The target is a Halobacterial output domain-containing protein: MSERNDSDPTTGKQTEYHVVEQRAYDPADGSDLTTVIIEAVATADGVEKTSIREPPLYEVVDIAAVKDALFGGTEPNIRGATGSSFDFEYRRYRITVRGDGWVQVAEPAQG

The starting binder is a 113-residue nanobody (VHH): QVQLVESGGGLVQPGRSLRLSCAASGYTISYYSMAWYRQAPGKQRELVASITYRGTTNYADSVKGRFTISRDNGKNTVYLQMNSLKPEDTAVYYCNVYGQRYWGQGTQVTVSS

A model of the two together, with the target as the first chain:
Amino acid sequence: MSERNDSDPTTGKQTEYHVVEQRAYDPADGSDLTTVIIEAVATADGVEKTSIREPPLYEVVDIAAVKDALFGGTEPNIRGATGSSFDFEYRRYRITVRGDGWVQVAEPAQG
Amino acid sequence: QVQLVESGGGLVQPGRSLRLSCAASGYTISYYSMAWYRQAPGKQRELVASITYRGTTNYADSVKGRFTISRDNGKNTVYLQMNSLKPEDTAVYYCNVYGQRYWGQGTQVTVSS
């Protein structure tokens, strides 16, 4: 039988990502989403966060709009119940901000 | 699937104008800054113009006053109006979602008499 099928998730090129760092973000405790992302990226790079300068994150993506889309509303007890996430690339990484508060840093599994 | 499709290039005489368009899909450009780059044969790709998600623009010195970047988030499209074209503007023009790895195929602009 044919080993390939367009609907088979294991036979096509899939971008395989390996999460290499993650951090919790909680908008209710005064945390800054940009800072959480930069710290996670710095840890993934093995450098201090002050070395993560180019490009500035605020030039790549509207973090305030992402925060509002995922964590908006004034009801803190709604957070963490959402299944939503927002993905973007920053430097060499794929960043996922999840509605449950996890910020994940991944890199592609390609050679 | 992320796609960026540039259009509007062509062969024009010096002093004429072209308007390039970049239609995006797979991204909602309202979250992102957008940019136009160009690459002439044998040269490195260079930034031509950028526009932030707030609408702030920046231009390479070689095109200031002649080129205008704009965006229409409702159409998920970015434009480059190129006026007073010169032979040194000859290049393939690419749009890019700034900081993202996806590029379109580009559109050729050739300025010659």
């Amino acid at each position: 039988m044919s080993e390939r099928n367009d609907s088979d998730p294991t036979t096509g090129k899939q971008t395989e990502y390996h999460v290499v760092e993650q951090r919790a973000y909680d908008p209710a405790d005064g945390s800054d989403l940009t800072t959480v992302i930069i710290e996670a990226v710095a840890t993934a790079d093995g450098v201090e966060k002050t070395s993560i300068r180019e490009p500035p994150l605020y030039e790549v993506v509207d973090i305030a709009a992402v925060k509002d889309a995922l964590f908006g509303g004034t009801e803190p007890n709604i957070r963490g119940a959402t299944g939503s996430s927002f993905d973007f690339e920053y430097r060499r990484y794929r960043i996922t901000v999840r509605g449950d508060g996890w910020v994940q840093v991944a890199e592609p599994a390609q050679g | 699937q992320v796609q960026l499709v540039e259009s509007g290039g062509g062969l024009v005489q010096p002093g004429r104008s072209l308007r390039l368009s970049c239609a995006a899909s797979g991204y909602t450009i309202s979250y992102y800054s957008m940019a136009w780059y160009r690459q002439a044969p044998g040269k490195q790709r260079e930034l031509v113009a950028s526009i932030t998600y707030r609408g702030t623009t920046n231009y390479a010195d070689s095109v200031k006053g002649r080129f205008t970047i704009s965006r229409d988030n409702g159409k998920n499209t970015v434009y480059l109006q190129m006026n007073s074209l010169k032979p040194e503007d000859t290049a393939v023009y690419y749009c890019n979602v700034y900081g993202q790895r996806y590029w379109g195929q580009g559109t050729q602009v050739t300025v010659s008499s």

The site combines a helix-and-loop stretch of the target, from Pro55 to Ala69, with a strand carrying Phe86, Phe88 and Glu89. Hydrophobic residues, including those phenylalanines, Val60 and Val61, lie beside the acidic Glu59, Asp62 and Glu89. The nanobody approaches with all three binding loops: Tyr31, Tyr32 and Ser33 in CDR1, Tyr53 in CDR2, and Tyr98, Gln100 and Arg101 in CDR3. Numbering runs sequentially along each chain and follows no antibody scheme.

None of these binders has been made or assayed, so every structure and outcome is computed. Each variant is built on the best design so far, the incumbent, and compared with it.

Y32F removes the hydroxyl from binder Tyr32, whose ring rests against target Val61, Phe86 and Phe88. There is reason to expect that Y32F makes binding stronger, and it becomes the incumbent. Phe32 keeps the same neighbours, so the likely benefit is that a polar group no longer has to sit in a greasy patch.

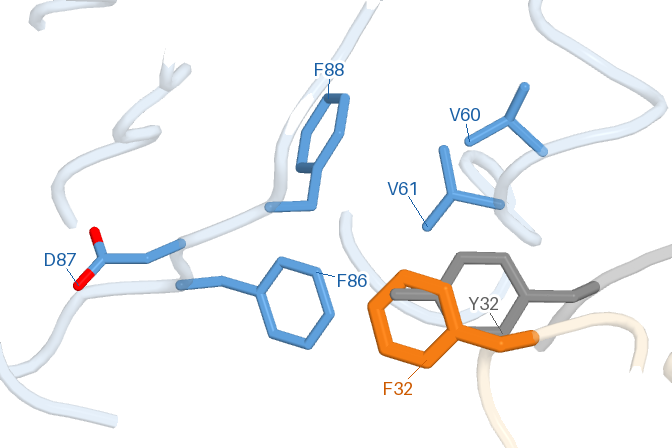
Y32F, with the old side chain gray, the new one orange, and target residues including Val61, Phe86 and Phe88 blue. In every panel, a dashed line is a polar contact in that particular model; the text goes by what most predictions agree on, which may be fewer bonds.

Y98H changes a CDR3 tyrosine that lies against target Glu59 and Val60. Its predicted status is affinity greatly diminished versus the incumbent. His98 only grazes those residues and the binder shifts, probably because the smaller, more polar ring covers this surface poorly.

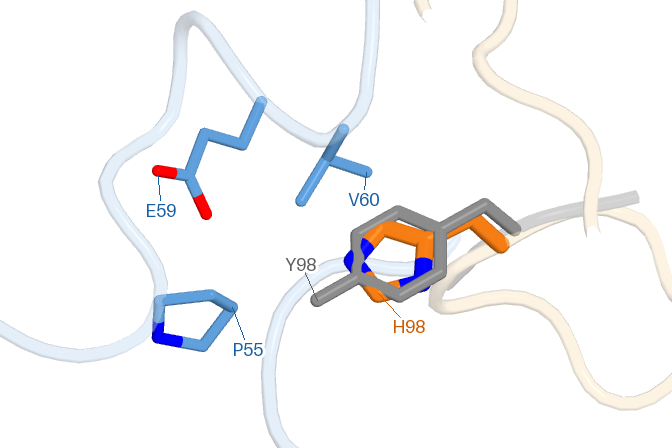
Y98H beside target Pro55, Glu59 and Val60.

Y31Q+G99K alters two loops. Binder Tyr31 shares a backbone hydrogen bond with target Asp62 and covers Ala65, Val66 and Phe86, while binder Gly99 just brushes target Val60 and Glu89. Predicted affinity for this variant goes down sharply. No reliable binding orientation emerges; losing the aromatic cover is a plausible cause, but the lysine may contribute.

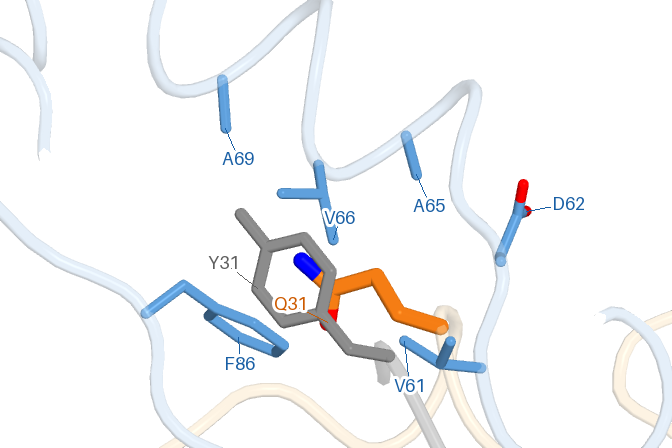
Y31Q near target Asp62, Ala65, Val66 and Phe86.

F32P puts proline in place of the binder ring that meets target Val61, Phe86 and Phe88. Under F32P, modelled binding is far worse. The binder cannot be placed with confidence. Proline lacks the ring's reach and restricts the backbone, and either could upset CDR1.

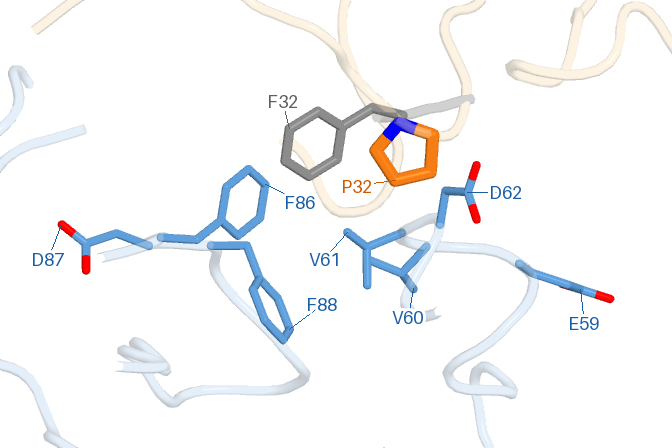
F32P laid onto the incumbent's pose, near target Val61, Phe86 and Phe88.

Y53D+Y98F replaces two binder tyrosines. Tyr53 hydrogen-bonds to the backbone of target Tyr58 and leans on Tyr58, Val61 and Asp62; Tyr98 meets target Glu59 and Val60. There is reason to expect that the pair makes binding much weaker. The complex is too uncertain to read. An aspartate near target Asp62 could be repelled, though neither mutation is tried alone.

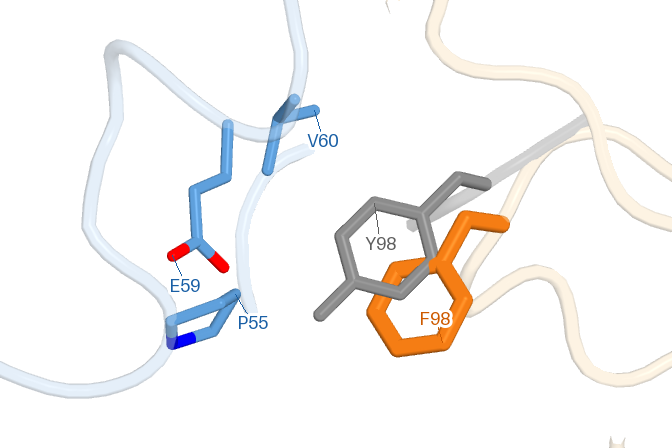
Y98F superimposed on the incumbent's pose, with target Pro55, Glu59 and Val60.

F32I offers target Val61, Phe86 and Phe88 a branched aliphatic side chain instead of the binder's ring. Its computed status is affinity far below the incumbent's. No dependable pose results, which suggests that this position needs the right shape as well as hydrophobicity.

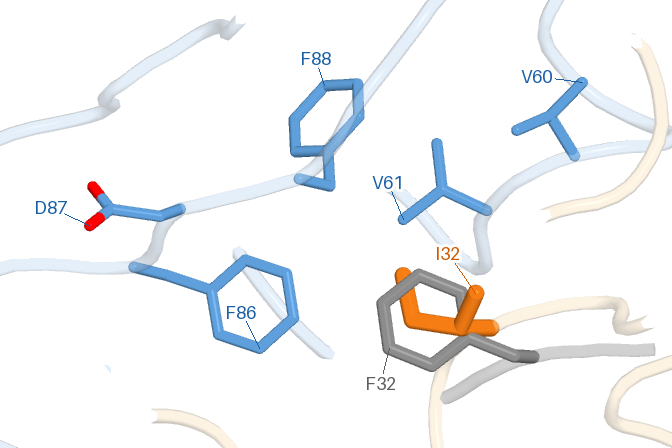
F32I facing target Val61, Phe86 and Phe88.

Y31R+Y102E puts charges at binder Tyr31, which covers target Ala65, Val66 and Phe86, and at CDR3's Tyr102, which in the incumbent hydrogen-bonds to target Arg94. Predicted affinity for this variant falls steeply. Its geometry is unresolved. Arginine probably suits the nonpolar patch poorly, but its effect cannot be separated from the glutamate's.

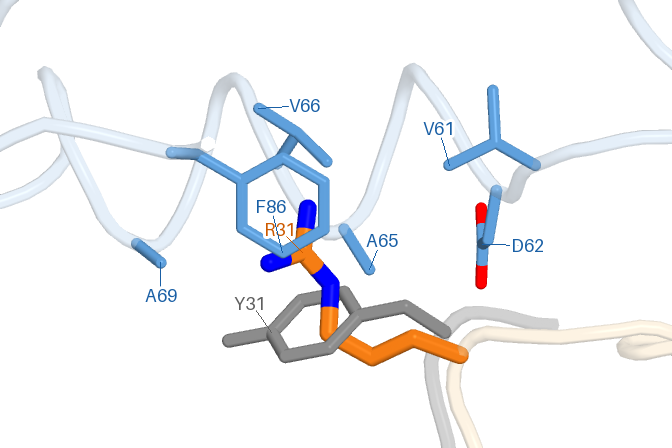
Y31R laid onto the incumbent's pose, near target Ala65, Val66 and Phe86.

F32M+R101Q changes the binder ring on target Val61, Phe86 and Phe88, along with binder Arg101. That arginine hydrogen-bonds to target Tyr17 and holds Glu89 through packing, a salt bridge and a backbone hydrogen bond. Under these mutations, binding is expected to be far worse. In a shifted pose, Met32 still reaches the hydrophobic patch, but Gln101 leaves Glu89 for target Arg91, and binder Gln100 trades its bond to the Glu89 backbone for one to the side chain. The disrupted grip on Glu89 may explain much of the loss.

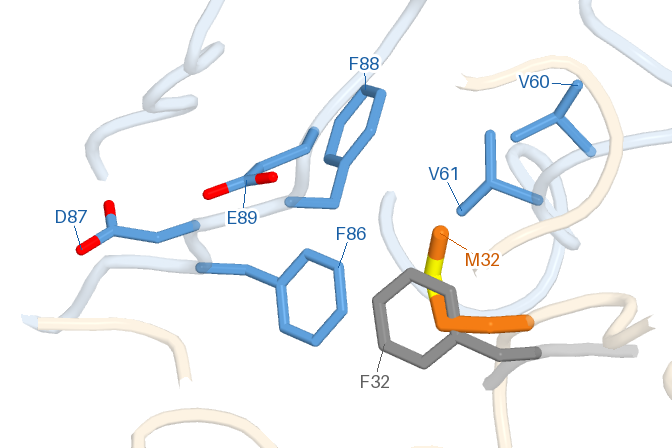
F32M among target Val60, Val61, Phe86 and Phe88.

Q100H replaces the CDR3 glutamine that rests on target Glu89 and hydrogen-bonds to its backbone. There is reason to expect that Q100H makes binding weaker. His100 keeps both interactions, but the binder moves, breaking Arg101's salt bridge and Tyr98's contact with target Val60. New contacts from binder Tyr102 to target Tyr17 and Glu89 apparently do not compensate.

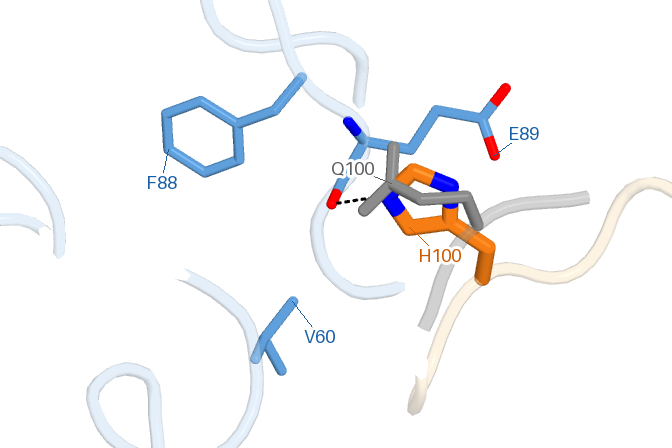
Q100H with target Val60, Phe88 and Glu89.

Y98A+R101H trims the binder tyrosine on target Glu59 and Val60 and replaces the arginine paired with target Glu89. Its predicted status is affinity diminished versus the incumbent. The pose moves, Ala98 hardly reaches Val60, and His101 keeps the backbone bond and packing at Glu89 without the salt bridge or the bond to target Tyr17. Both mutations could contribute.

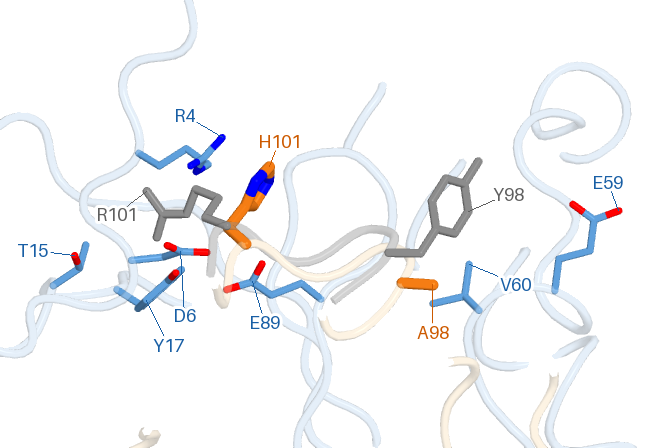
Y98A+R101H with target residues including Tyr17, Glu59, Val60 and Glu89.

Y53P+G99F removes the CDR2 ring on target Tyr58, Val61 and Asp62 and adds a ring at binder Gly99, which only skims target Val60 and Glu89. Predicted affinity for this variant goes up, and it becomes the incumbent. The binder resettles with Phe99 on target Pro55, Glu59 and Val60, and Pro53 on Asp62. Binder Ser33 gains a backbone hydrogen bond with Val60, and binder Arg54 a salt bridge with Asp62. These gains seem to outweigh the lost Tyr58 contacts, Tyr98's packing and Arg101's backbone bond, though the credit belongs to the pair.

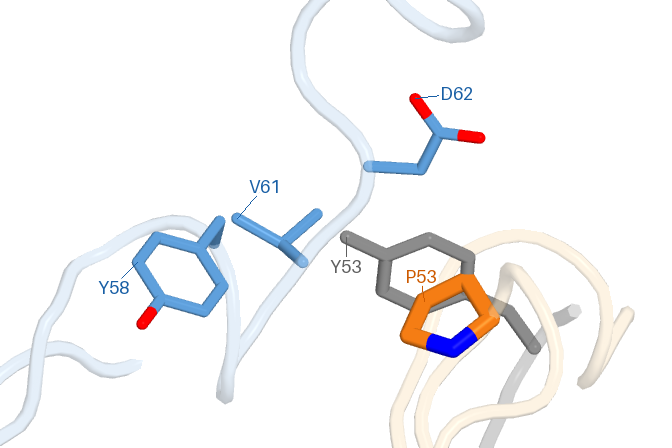
Y53P beside target Tyr58, Val61 and Asp62.

F32W enlarges the binder ring seated on target Val61, Phe86 and Phe88. Under F32W, computed binding is much worse. No convincing complex forms, perhaps because the indole is too bulky for the space phenylalanine fills.

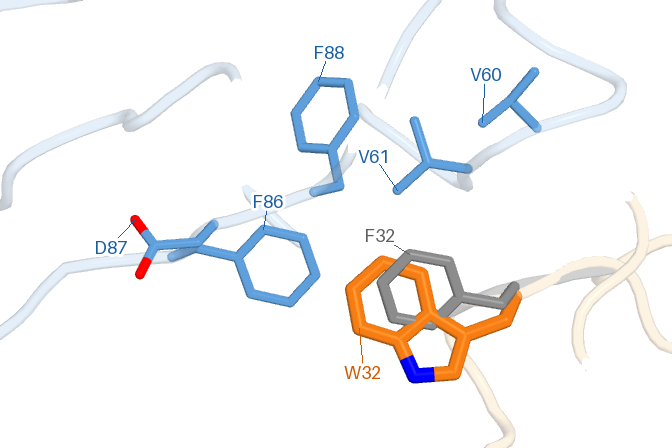
F32W overlaid on the incumbent's pose, with target Val61, Phe86 and Phe88.

Y31F+P53Y removes the hydroxyl from binder Tyr31, now covering target Ala69 as well as Ala65, Val66 and Phe86, and restores tyrosine where Pro53 touches target Asp62. There is reason to expect that this makes binding weaker. Phe31 keeps its contacts and Tyr53 recovers its old ones, but the pose shifts. Binder Ser33 loses its hydrogen bonds to target Glu59 and Val60, and Arg54 its salt bridge. Proline may therefore help by letting its neighbours engage, although a role for the Tyr31 hydroxyl remains possible.

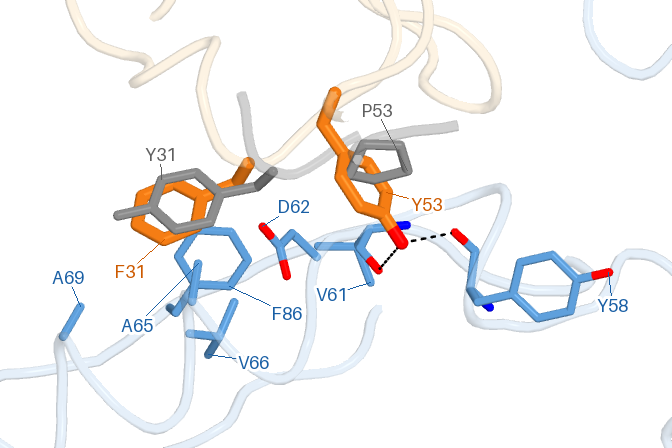
Y31F+P53Y with target Tyr58, Asp62, Val66 and Phe86.

F32G+R54G strips away the binder's ring on target Val61, Phe86 and Phe88 and its salt bridge to Asp62. Its modelled status is affinity greatly diminished. The binder has no trustworthy placement, plausibly because two interacting side chains are gone and the glycines loosen both loops.

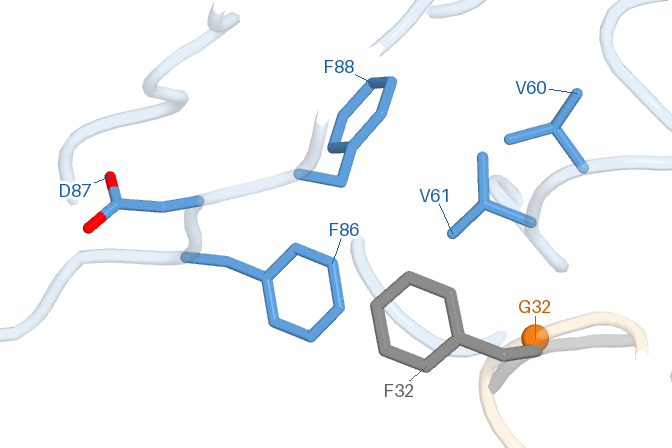
F32G laid onto the incumbent's pose, near target Val61, Phe86 and Phe88.

Y31V+F32W shrinks the binder residue over target Ala65, Val66, Ala69 and Phe86 while enlarging its neighbour on Val61, Phe86 and Phe88. Predicted affinity for this variant drops a long way. There are no reliable contacts to inspect, but tryptophan already fares badly alone, and a smaller neighbour does not rescue it.

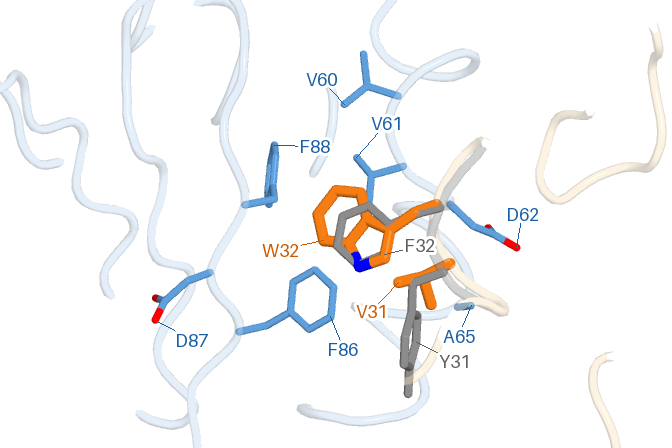
Y31V+F32W superimposed on the incumbent's pose, with target Val61, Ala65, Phe86 and Phe88.

S33G+Y102D changes binder Ser33, which hydrogen-bonds to the backbones of target Glu59 and Val60, and binder Tyr102, which by now has no lasting target contact. Under this pair, predicted binding is better, and both mutations are carried forward. Gly33 keeps only the Val60 bond, and Asp102 finds no steady partner. Binder Thr52, Pro53 and Arg54 gain packing on target Glu59, Val61 and Asp62 respectively, while Phe32 lets go of Val61 and Phe99 of Glu59. Glycine may let CDR2 settle closer; the contacts do not explain any contribution from Asp102.

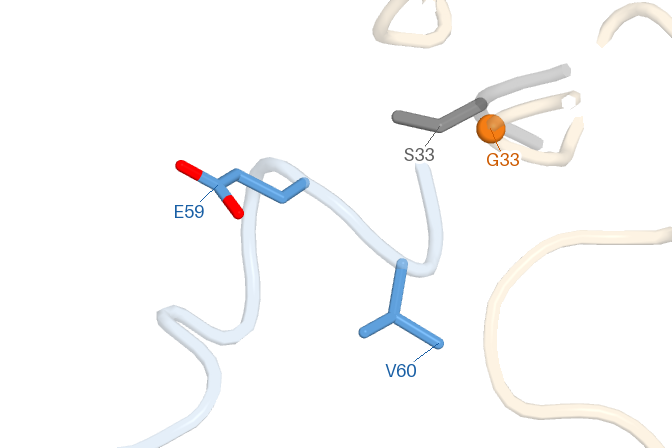
S33G beside target Glu59 and Val60.

Q100Y puts a ring where binder Gln100 rests on target Glu89 and bonds to its backbone. There is reason to expect that Q100Y makes binding much weaker. Tyr100 keeps the packing but loses the hydrogen bond, and binder Tyr31 and Arg54 lose packing on target Ala69 and Asp62. Extra contacts from binder Tyr98 and Phe99 seem a poor exchange. Since histidine keeps that bond and still falls short, glutamine's shape probably matters too.

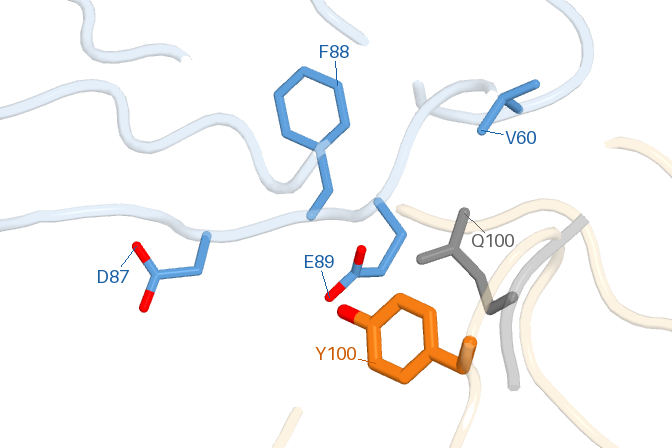
Q100Y near target Val60, Asp87, Phe88 and Glu89.

F32W+P53N alters binder Phe32, now on target Phe86 and Phe88, and binder Pro53, on target Val61 and Asp62. Its predicted status is affinity far below the incumbent's. The pose is undetermined. This fits the other tryptophan variants and says little about asparagine itself.

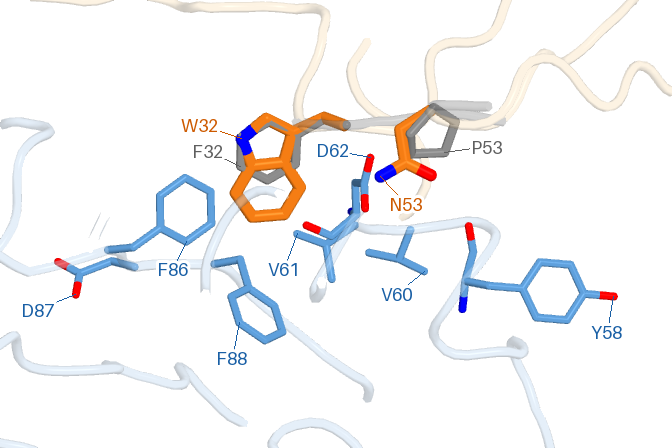
F32W+P53N overlaid on the incumbent's pose, with target Val61, Asp62, Phe86 and Phe88.

The best design overall carries Y32F+S33G+Y53P+G99F+Y102D, has a confidently modelled interface, and is predicted to bind far better than the starting nanobody: QVQLVESGGGLVQPGRSLRLSCAASGYTISYFGMAWYRQAPGKQRELVASITPRGTTNYADSVKGRFTISRDNGKNTVYLQMNSLKPEDTAVYYCNVYFQRDWGQGTQVTVSS

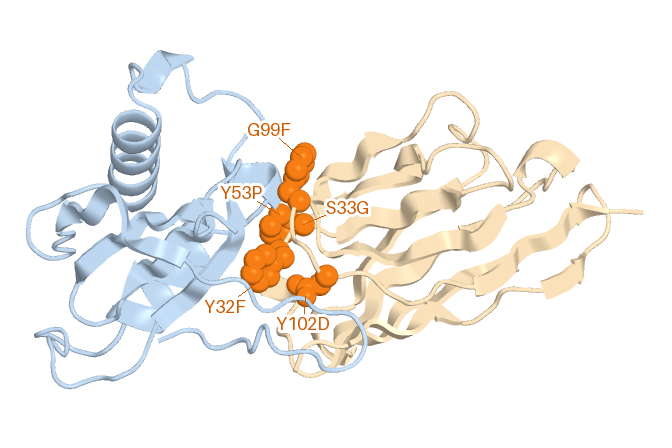
The final complex, with the target pale blue, the binder pale orange, and side chains that differ from the start as orange spheres.

Against this target, the predictions favor an aromatic pair in CDR1. Binder Tyr31 covers target Ala65, Val66, Ala69 and Phe86, while Phe32 sits on Phe86 and Phe88. Position 32 has the clearest evidence, since phenylalanine beats tyrosine, isoleucine, proline and tryptophan in single-mutation comparisons. Backbone hydrogen bonds from binder positions 31 and 33 to target Asp62 and Val60 secure the same loop.

Around that core, they favor compact Gly33 and Pro53 in the binder and a hydrophobic ring at 99 over target Pro55 and Val60, with the caveat that each arrives as half of a pair. The target's acids are best met by binder Arg54 at Asp62 and Arg101 at Glu89, with Gln100 bonding to the Glu89 backbone. Avoid resizing the ring at 32, giving up the aromatic at 31, shrinking Tyr98 while it is the ring covering Val60, or adding bulk at 100. Check the neighbours after every mutation too, because a residue can keep all its own contacts while the binder shifts and loses a salt bridge elsewhere.